Editing a nanobody against a Cellvibrio ABM domain protein

The target is an ABM domain-containing protein from an unclassified Cellvibrio, possibly one domain of the full protein: MAITRINNFEAKVGSEQKLYEFLQSVISVVKNCPGCIGCQLLRSTENSANLVIVEQWDSIEAHRNAASAIPPEQLKAAYDFFATPPSGSYYTE

The starting binder is a nanobody of 115 residues: QVQLVESGGGLVQAGGSLRLSCAASGFTSGDYFAYWYRQAPGKEREWVAAIFDDNIHTEYADSVKGRFTISRDNAKNTVYLQMNSLKPEDTAVYYCYVWNYGGYWGQGTQVTVSA

Here is the predicted structure of the unmutated complex.
């Protein structure tokens, strides 16, 4: 049974483009991780600082294992773009 | 395997203090954001505090500003919540949460503040 992960991000004023580009690079890594069925980066039409990644996974464990595939120094650099703490949750039908 | 274990909860009188600890294991680096959340009976889980990976930047919910302090000791891989001037409305299960693109929750520790 597939699991949906929804990740929420908010960019600092002036960092919207940098966060977007960073998240595109994350998508490129995530798509190739074992157990990833698909993922999509979305921008809010109401507020360009708000972005969402919607991901489909074979399991919660597959998603957690994939987190280690993102280079630590890349992820660390992007933390400066966040206006608020990022969050995420797992969903099923 | 990442595990988060909270401790330090208990029963305390209003106006008292407690210090919560969250021991994290299974991380190969300290590059993560750490958070405290709480959930009172019959209510939604709410964010309380956050600390960035640099041990400097902190954020607090308005309801706890000036009373609660989040901190971390990266050598011990432990996150703390110092809770002062406790009120009965602070009664909740307190959860540690860690984000490094993945998300990990602890099992929670009960805090009860009596009038």
């Amino acid at each position: 049974m597939a699991i949906t992960r929804i990740n929420n991000f908010e960019a600092k004023v002036g960092s919207e483009q940098k966060l977007y580009e960073f998240l595109q690079s994350v998508i490129s890594v995530v798509k190739n991780c074992p157990g990833c069925i698909g993922c999509q980066l979305l921008r809010s039409t109401e507020n360009s600082a708000n972005l969402v990644i919607v991901e489909q996974w074979d399991s919660i464990e597959a998603h957690r294992n994939a987190a280690s595939a993102i280079p630590p120094e890349q992820l660390k650099a992007a933390y400066d773009f966040f206006a608020t703490p990022p969050s995420g949750s797992y969903y099923t039908e | 395997q990442v595990q988060l274990v909270e401790s330090g909860g208990g029963l305390v009188q209003a106006g008292g203090s407690l210090r919560l600890s969250c021991a994290a294991s299974g991380f190969t680096s300290g590059d993560y954001f750490a958070y405290w959340y709480r959930q009172a009976p019959g209510k939604e889980r709410e964010w309380v505090a956050a600390i960035f990976d640099d041990n400097i930047h902190t954020e607090y919910a308005d309801s706890v500003k000036g009373r609660f302090t989040i901190s971390r000791d990266n050598a011990k891989n432990t996150v703390y919540l110092q809770m002062n001037s406790l009120k009965p409305e602070d009664t909740a299960v307190y959860y540690c949460y860690v984000w490094n693109y993945g998300g990990y929750w602890g099992q929670g520790t009960q805090v009860t503040v009596s009038a």

The site spans helices, strands and loops of the target. In one area, nonpolar Val26, Val30 and Ile70 lie near acidic Glu55. In another, Leu75, Tyr79, Phe82, Pro85 and Pro86 offer a largely hydrophobic surface. Arg5, Lys12, Arg64 and Lys76 add positive charges.

Numbering runs sequentially along each chain and follows no antibody scheme, and every edit is to the binder. All structures and outcomes here are computed by a model, not measured. Each mutant is built from and compared with the working design, the best so far.

The first mutant is Gly103Asp, in CDR3, the third binding loop, where glycine only grazes target Arg5 and Arg64. It scores above the start and becomes the working design. Asp103 forms a salt bridge with Arg5 and a backbone hydrogen bond to Arg64. The gain probably comes from placing a negative charge beside these arginines.

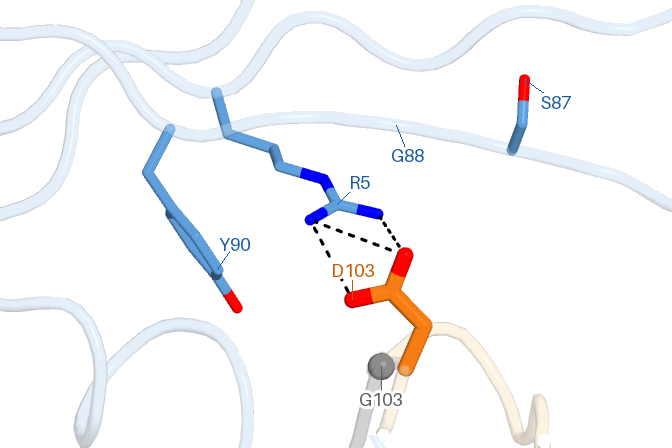
Gly103Asp by target Arg5 and Tyr90, with the old residue gray, the new one orange and the target blue. Throughout, dashed lines are the polar contacts of just the one model drawn; the text counts only contacts that most of the models share.

Next, His57Ile in CDR2 is paired with Tyr101Asn in CDR3. His57 rests on target Tyr79, while Tyr101 lies against target Val26, Val30, His63, Ala67 and Ile70 and hydrogen-bonds to Glu55. The pair is expected to hurt and is dropped. Ile57 still meets Tyr79, but Asn101 keeps only Ile70 and bonds to target Asn7 instead. Losing the ring's broad contact is the likelier cause.

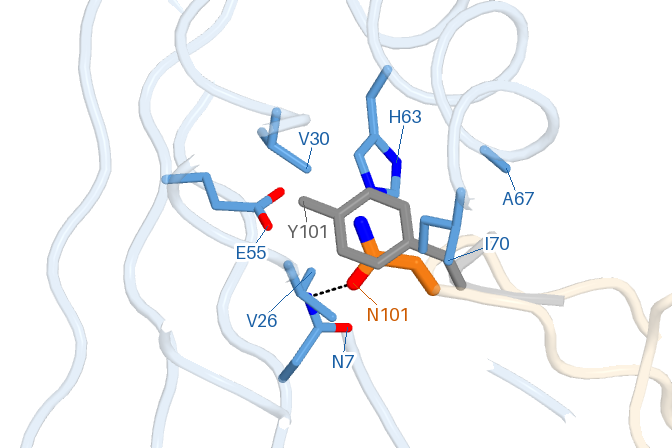
Tyr101Asn among target Asn7, Val26, Val30, Glu55 and Ile70.

Tyr35Arg, Asp53Ser and Tyr97Ile change CDR1, CDR2 and CDR3 respectively. Tyr35 touches target Pro85, Asp53 forms a salt bridge with target Lys76, and Tyr97 brushes target Pro86 and Ser87. The prediction is about level, so the working design stays. Arg35 hydrogen-bonds to the Pro86 backbone, Ser53 meets target Tyr79, and Ile97 has no lasting contact. Gains and losses may cancel.

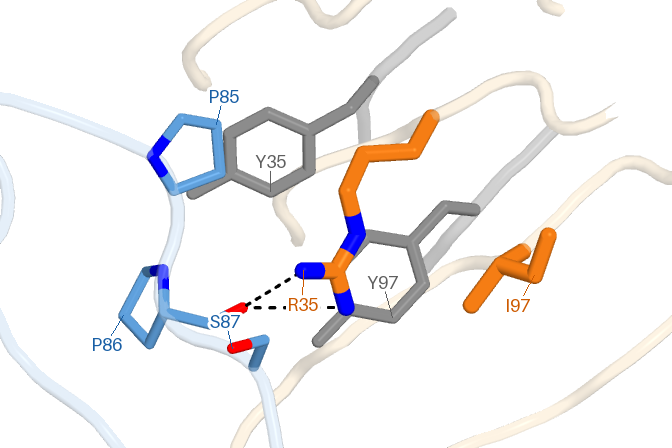
Tyr35Arg and Tyr97Ile near target Pro85, Pro86 and Ser87.

Another mutant combines Asp31Leu in CDR1, Phe52Tyr in CDR2 and Gly102Ser in CDR3. Asp31 skims target Pro72, Phe52 leans on target Tyr79, and Gly102 just reaches target His63 and Ala67. The result is a predicted gain, and all three edits carry forward. The binder shifts, Tyr52 adds target Pro85, and Ser102 hydrogen-bonds to target Arg64 and Tyr90, while Leu31 has no regular partner. Either new hydroxyl could contribute, but this mutant cannot separate them.

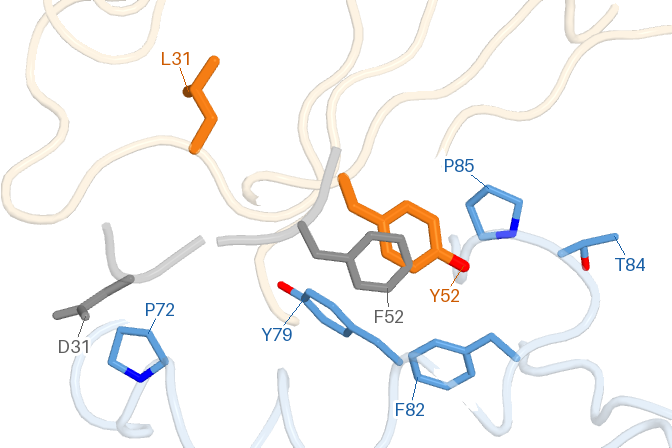
Phe52Tyr and Asp31Leu with target Pro72, Tyr79 and Pro85.

Ser29Gly removes a CDR1 side chain in faint contact with target Pro72. Predicted binding is essentially unchanged, and serine stays. Gly29 makes no persistent contact, suggesting that this position contributes little to the interface.

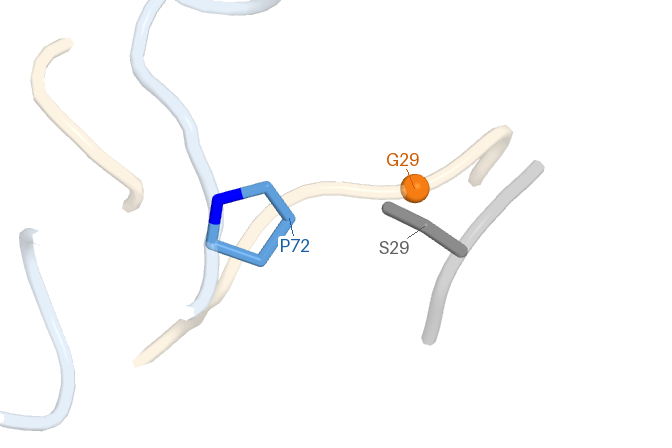
Ser29Gly near target Pro72.

Tyr32Met and Phe33Leu replace neighboring rings in CDR1. Tyr32 touches target Leu75, and Phe33 spans target Tyr79, Phe82, Pro85 and Pro86. Together they are expected to help, and both are kept. Met32 holds on to Leu75, Leu33 retains only the prolines, and binder Ser102 loses its hydrogen bond to target Arg64. These sparser contacts do not explain the gain.

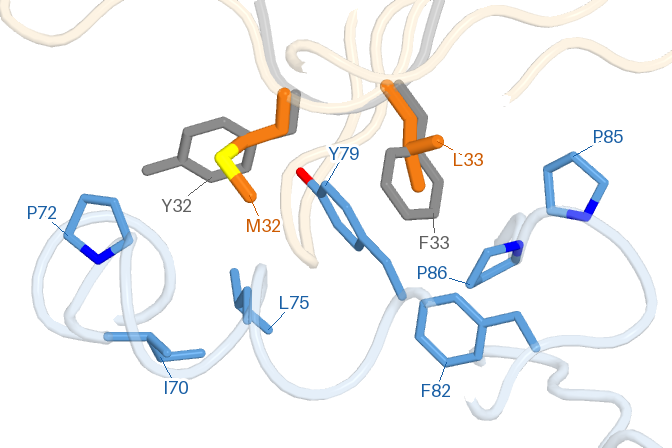
Phe33Leu and Tyr32Met with target Leu75, Tyr79, Phe82, Pro85 and Pro86.

Tyr101Lys, alone, replaces the ring that sits among target Val26, Val30 and Ile70 and bonds to Glu55. It scores far below the working design and is discarded. The model cannot place this mutant reliably, so its contacts are unknown. Lysine might seem a natural partner for glutamate, but a flexible, charged chain probably suits these nonpolar surroundings poorly.

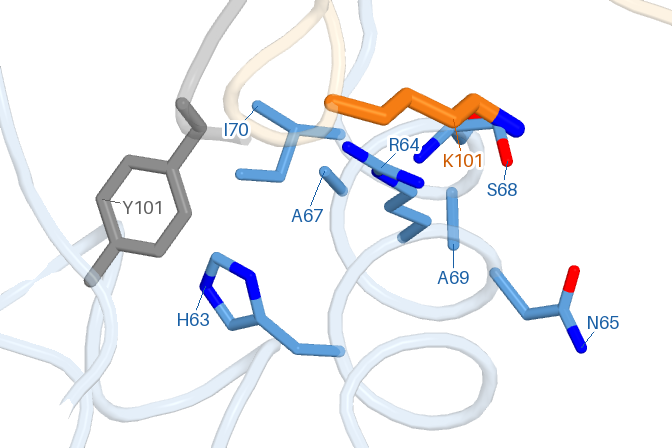
Tyr101Lys overlaid on the working design's pose, near target His63, Ala67 and Ile70.

Leu31Glu, Met32Tyr and Ser102Leu come together. Leu31 has no regular partner, Met32 touches target Leu75, and Ser102 lies against target Arg64. A large predicted loss follows, and none is kept. In a shifted pose, Glu31 meets target Pro72, Tyr32 only grazes target Tyr79, and Leu102 adds target Ala67. Binder Leu33 and Tyr35 lose contacts with target Pro86, so the bulkier side chains may be displacing CDR1.

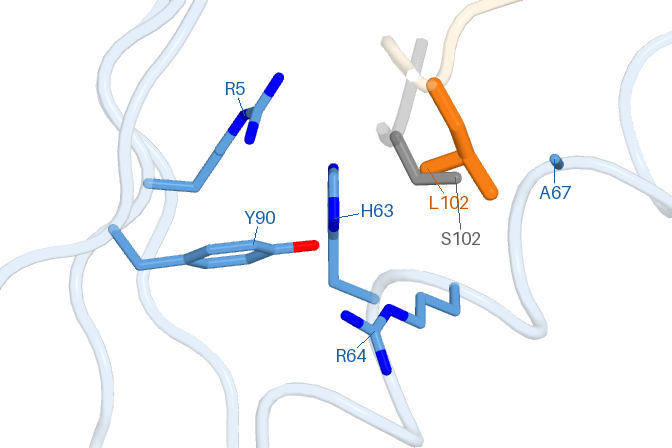
Ser102Leu beside target Arg64, Ala67 and Tyr90.

Ser102Leu appears again with Leu33Met and, in CDR2, Asn55Asp. Beforehand, Ser102 touches target Arg64, Leu33 covers target Pro85 and Pro86, and Asn55 has no stable contact. This mutant scores below the working design and is set aside. Leu102 spreads over target His63, Arg64 and Ala67, Met33 meets target Tyr79, and Asp55 stays unengaged. The binder shifts again, hinting that leucine is too bulky at 102.

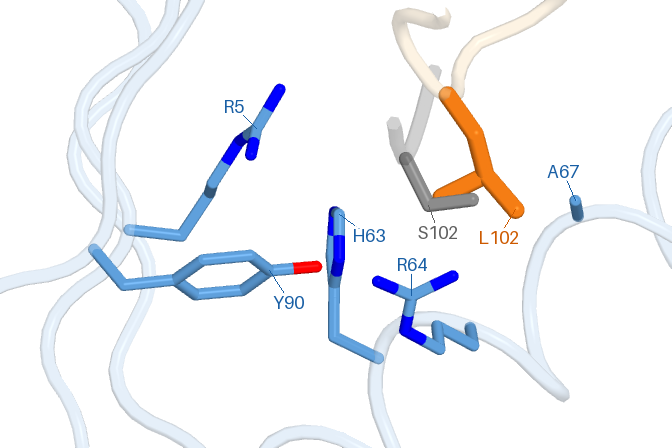
Ser102Leu with target His63, Arg64 and Ala67.

Leu33Met now comes with Ala34Leu in CDR1 and Thr58Ile in CDR2. Leu33 sits on target Pro85 and Pro86, while the other two make no lasting contact. The combination is a predicted gain and becomes the working design. Met33 stretches across target Leu75, Tyr79, Phe82 and Pro86, and binder Met32 gains contact with target Lys76 and a backbone hydrogen bond to Tyr79. Flexible methionine plausibly suits this uneven hydrophobic surface. Since it also appears in the previous mutant's loss, context seems to matter: Leu34 and Ile58, though still unengaged, may help shape the loops.

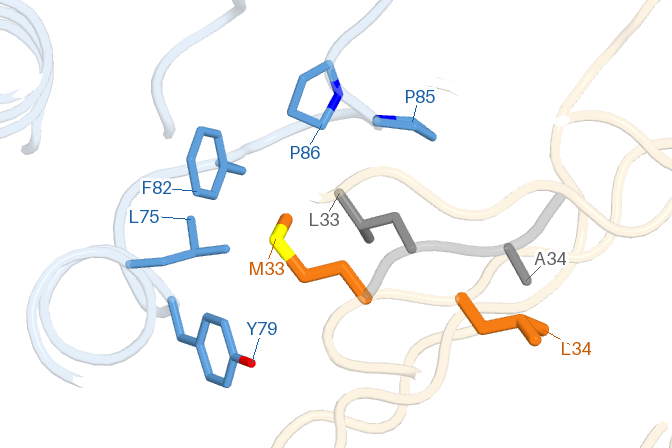
Leu33Met and Ala34Leu with target Leu75, Tyr79, Phe82 and Pro86.

Tyr52Trp and Tyr101Thr enlarge one ring and remove another. Tyr52 leans on target Tyr79, and Tyr101 bonds to target Glu55 amid its nonpolar neighbors. The mutant is expected to hurt badly and is dropped. Trp52 adds target Phe82, but Thr101 makes only a backbone hydrogen bond to target His63. Threonine is probably too short to replace the ring, though tryptophan may share the blame.

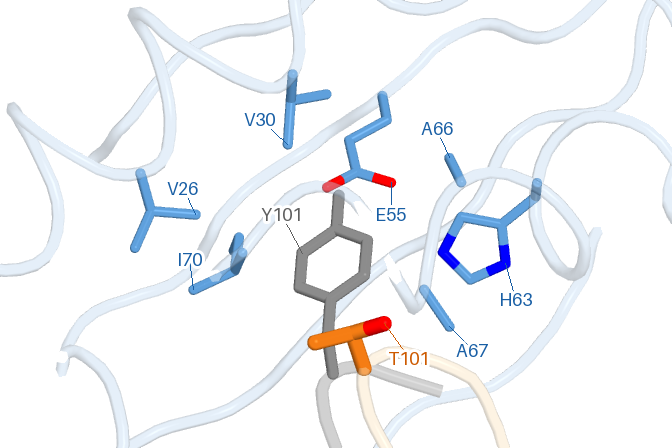
Tyr101Thr among target Val26, Val30, Glu55 and His63.

Tyr52Trp is then paired with Asn100Leu in CDR3. Tyr52 touches target Tyr79, and Asn100 brushes target Ala67 and Leu75. The pair scores far below the working design, which stands. Trp52 keeps Tyr79 and Leu100 settles against Leu75, but binder Met33 loses target Leu75 and Pro86, and Met32 loses its bond to Tyr79. That bond disappears in both tryptophan mutants, so the larger ring may disturb CDR1.

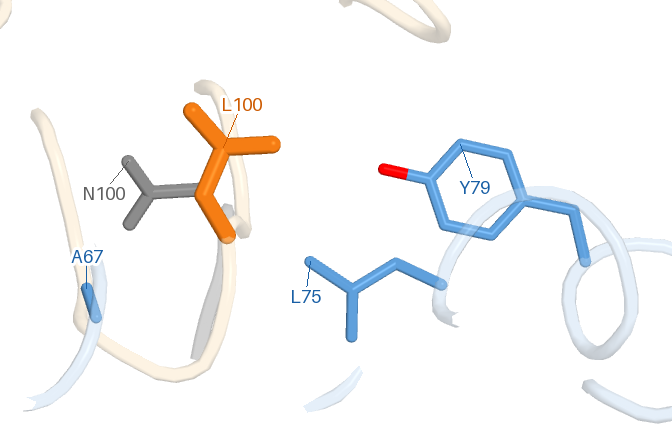
Asn100Leu near target Ala67, Leu75 and Tyr79.

Tyr52Phe removes only the hydroxyl from the ring beside target Tyr79. This brings a predicted loss, so tyrosine stays. Phe52 touches target Lys76 and Tyr79, but binder Met32 loses its backbone bond and Met33 leaves target Leu75 and Phe82. The hydroxyl has no evident hydrogen bond to the target in the working design, so it may act by positioning its neighbors.

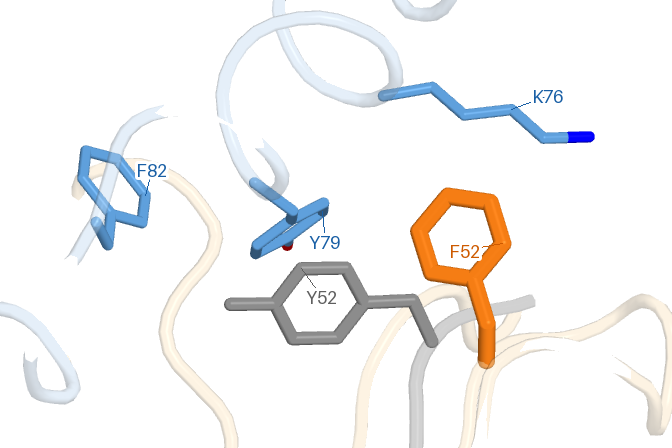
Tyr52Phe beside target Lys76, Tyr79 and Phe82.

Tyr101His puts a smaller ring where tyrosine contacts target Val26, Val30, His63, Ala67 and Ile70 and bonds to Glu55. The two score about the same, and tyrosine is retained. His101 keeps Val30, Ile70 and the Glu55 bond, adding target Trp57 and a hydrogen bond to the backbone of target Ala66. A flat ring that can bond to Glu55 appears to be what matters here.

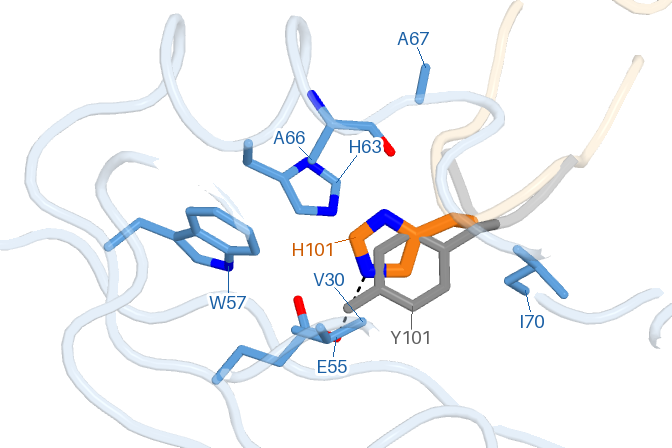
Tyr101His among target Val30, Glu55, Trp57, Ala66 and Ile70.

Tyr35Met and Tyr52Phe are combined with Glu59Arg in CDR2. The tyrosines touch target Pro85 and Tyr79 respectively, and Glu59 forms a salt bridge with target Lys12. The predicted loss is large, and the edits are discarded. Met35 and Phe52 keep those partners, while Arg59 bonds to the backbone of target Phe82 but puts a positive charge near Lys12. Repulsion probably adds to the cost already seen for Phe52.

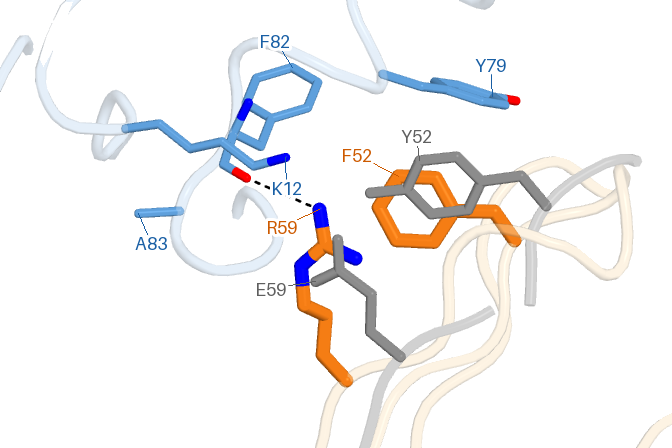
Glu59Arg and Tyr52Phe with target Lys12, Tyr79 and Phe82.

Met32Thr, Asp54Asn and Tyr101Val alter all three loops. Met32 contacts target Pro72, Leu75, Lys76 and Tyr79, Asp54 also meets Tyr79, and Tyr101 occupies the patch by target Glu55. This mutant falls far below the working design and is not kept. Thr32 retains only Pro72, and Asn54 disengages. Val101 touches target Val30, Ala66 and Ile70 but has no bond to Glu55. Shortening the side chains at 32 and 101 is a likely cause.

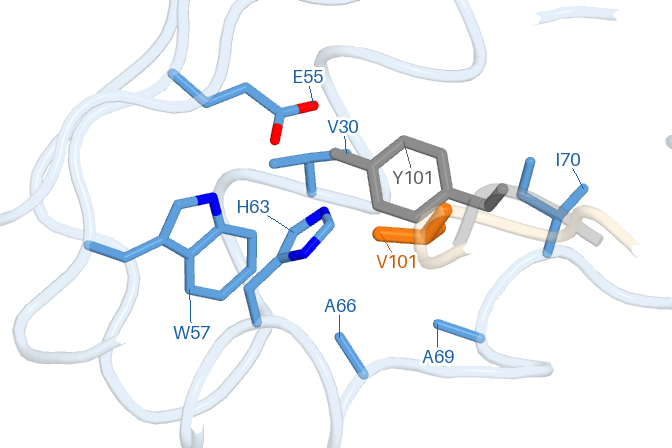
Tyr101Val among target Val30, Glu55, Ala66 and Ile70.

Asn100Val, Ser102Asn and Tyr104Leu all lie in CDR3. Asn100 skims target Ala67 and Leu75, Ser102 rests on target Arg64, and Tyr104 just reaches that arginine. The set is expected to hurt greatly and is dropped. Val100 meets Leu75, Asn102 keeps Arg64, and Leu104 has no regular partner. Binder Trp99 loses target Leu75 and Phe82, and Asp103 loses its bond to the backbone of target Gly88, suggesting that the loop as a whole sits less well.

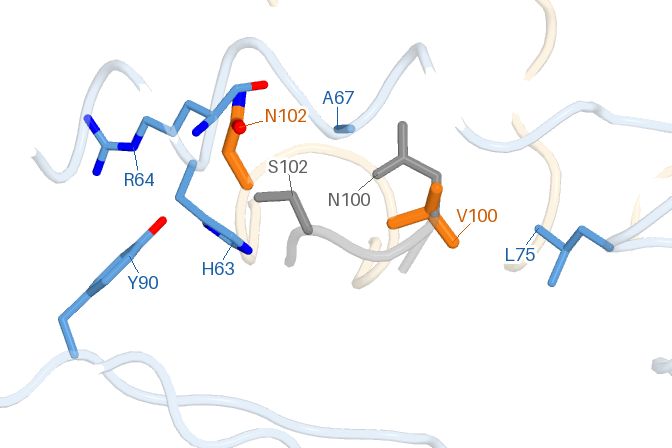
Ser102Asn and Asn100Val near target Arg64, Ala67 and Leu75.

His57Tyr comes with Tyr104Asp. His57 touches target Tyr79 and hydrogen-bonds to target Asp80, while Tyr104 grazes target Arg64. The outcome is a large predicted loss, leaving the working design in place. Asp104 gains a salt bridge with Arg64, but Tyr57 lacks the Asp80 bond, and binder Met32 loses target Pro72, Leu75 and Lys76. The new charge pair apparently cannot make up for those losses.

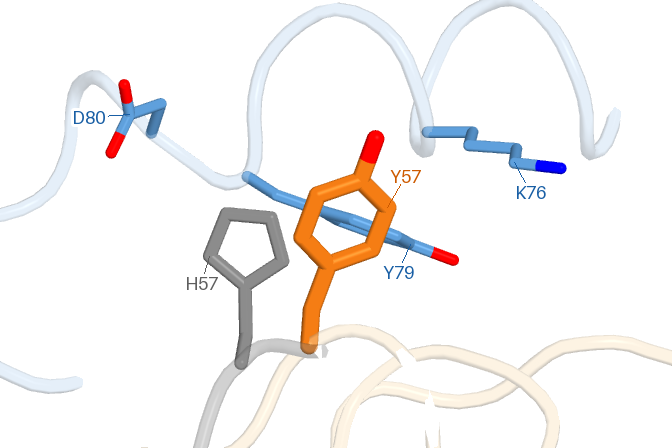
His57Tyr beside target Lys76, Tyr79 and Asp80.

Tyr97Ile is paired with Ser102Thr. Tyr97 now hydrogen-bonds to the backbone of target Pro86, and Ser102 touches target Arg64. The mutant scores below the working design and is set aside. Ile97 disengages, Thr102 adds target His63, and binder Met33 loses target Leu75 and Tyr79. Losing the Pro86 bond could explain this, since Tyr97 lacks it when the earlier Ile97 mutant comes out level, but threonine's extra bulk may also matter.

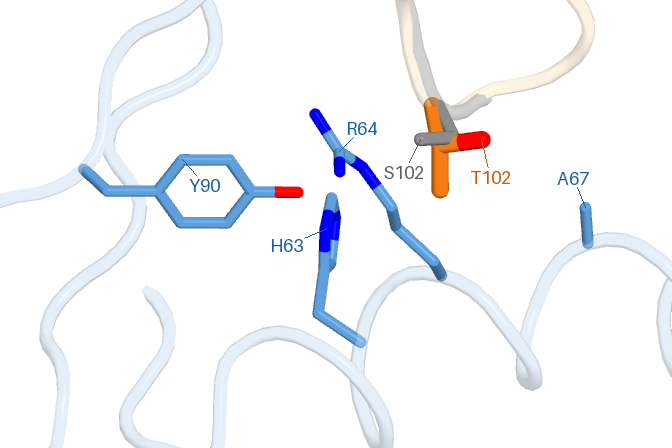
Ser102Thr near target His63, Arg64 and Tyr90.

The best design overall carries Asp31Leu, Tyr32Met, Phe33Met, Ala34Leu, Phe52Tyr, Thr58Ile, Gly102Ser and Gly103Asp. It scores far above the start, and its interface is predicted with confidence.

Its sequence is: QVQLVESGGGLVQAGGSLRLSCAASGFTSGLMMLYWYRQAPGKEREWVAAIYDDNIHIEYADSVKGRFTISRDNAKNTVYLQMNSLKPEDTAVYYCYVWNYSDYWGQGTQVTVSA

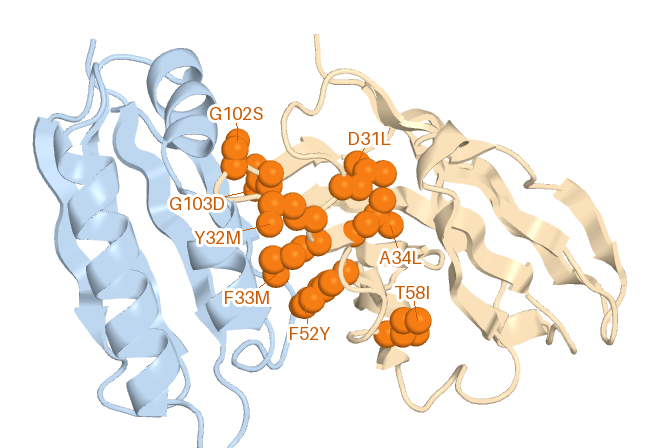
The final complex, with the target pale blue, the binder pale orange and the changed side chains as orange spheres.

Against this target, the predictions favor a hydrogen-bonding ring at binder position 101, either tyrosine or histidine, that covers target Val30 and Ile70 while reaching Glu55. For the surface from target Leu75 to Pro86, they favor methionines at 32 and 33 in the company of the other retained edits, with tyrosine over phenylalanine at 52. Binder Trp99 also covers this surface, though no mutant tests it. The preferred polar partners are Asp103 for target Arg5 and, on less direct evidence, Glu59 for target Lys12, His57 for target Asp80 and a small serine at 102 beside target Arg64.

The predictions argue clearly against lysine at 101. Mutants with several edits also caution against short, ringless side chains there, tryptophan at 52, a positive charge at 59 and anything larger than serine at 102. A new contact is seldom expected to help if it comes with the CDR1 methionines or Trp99 pulling away from the target's hydrophobic surface.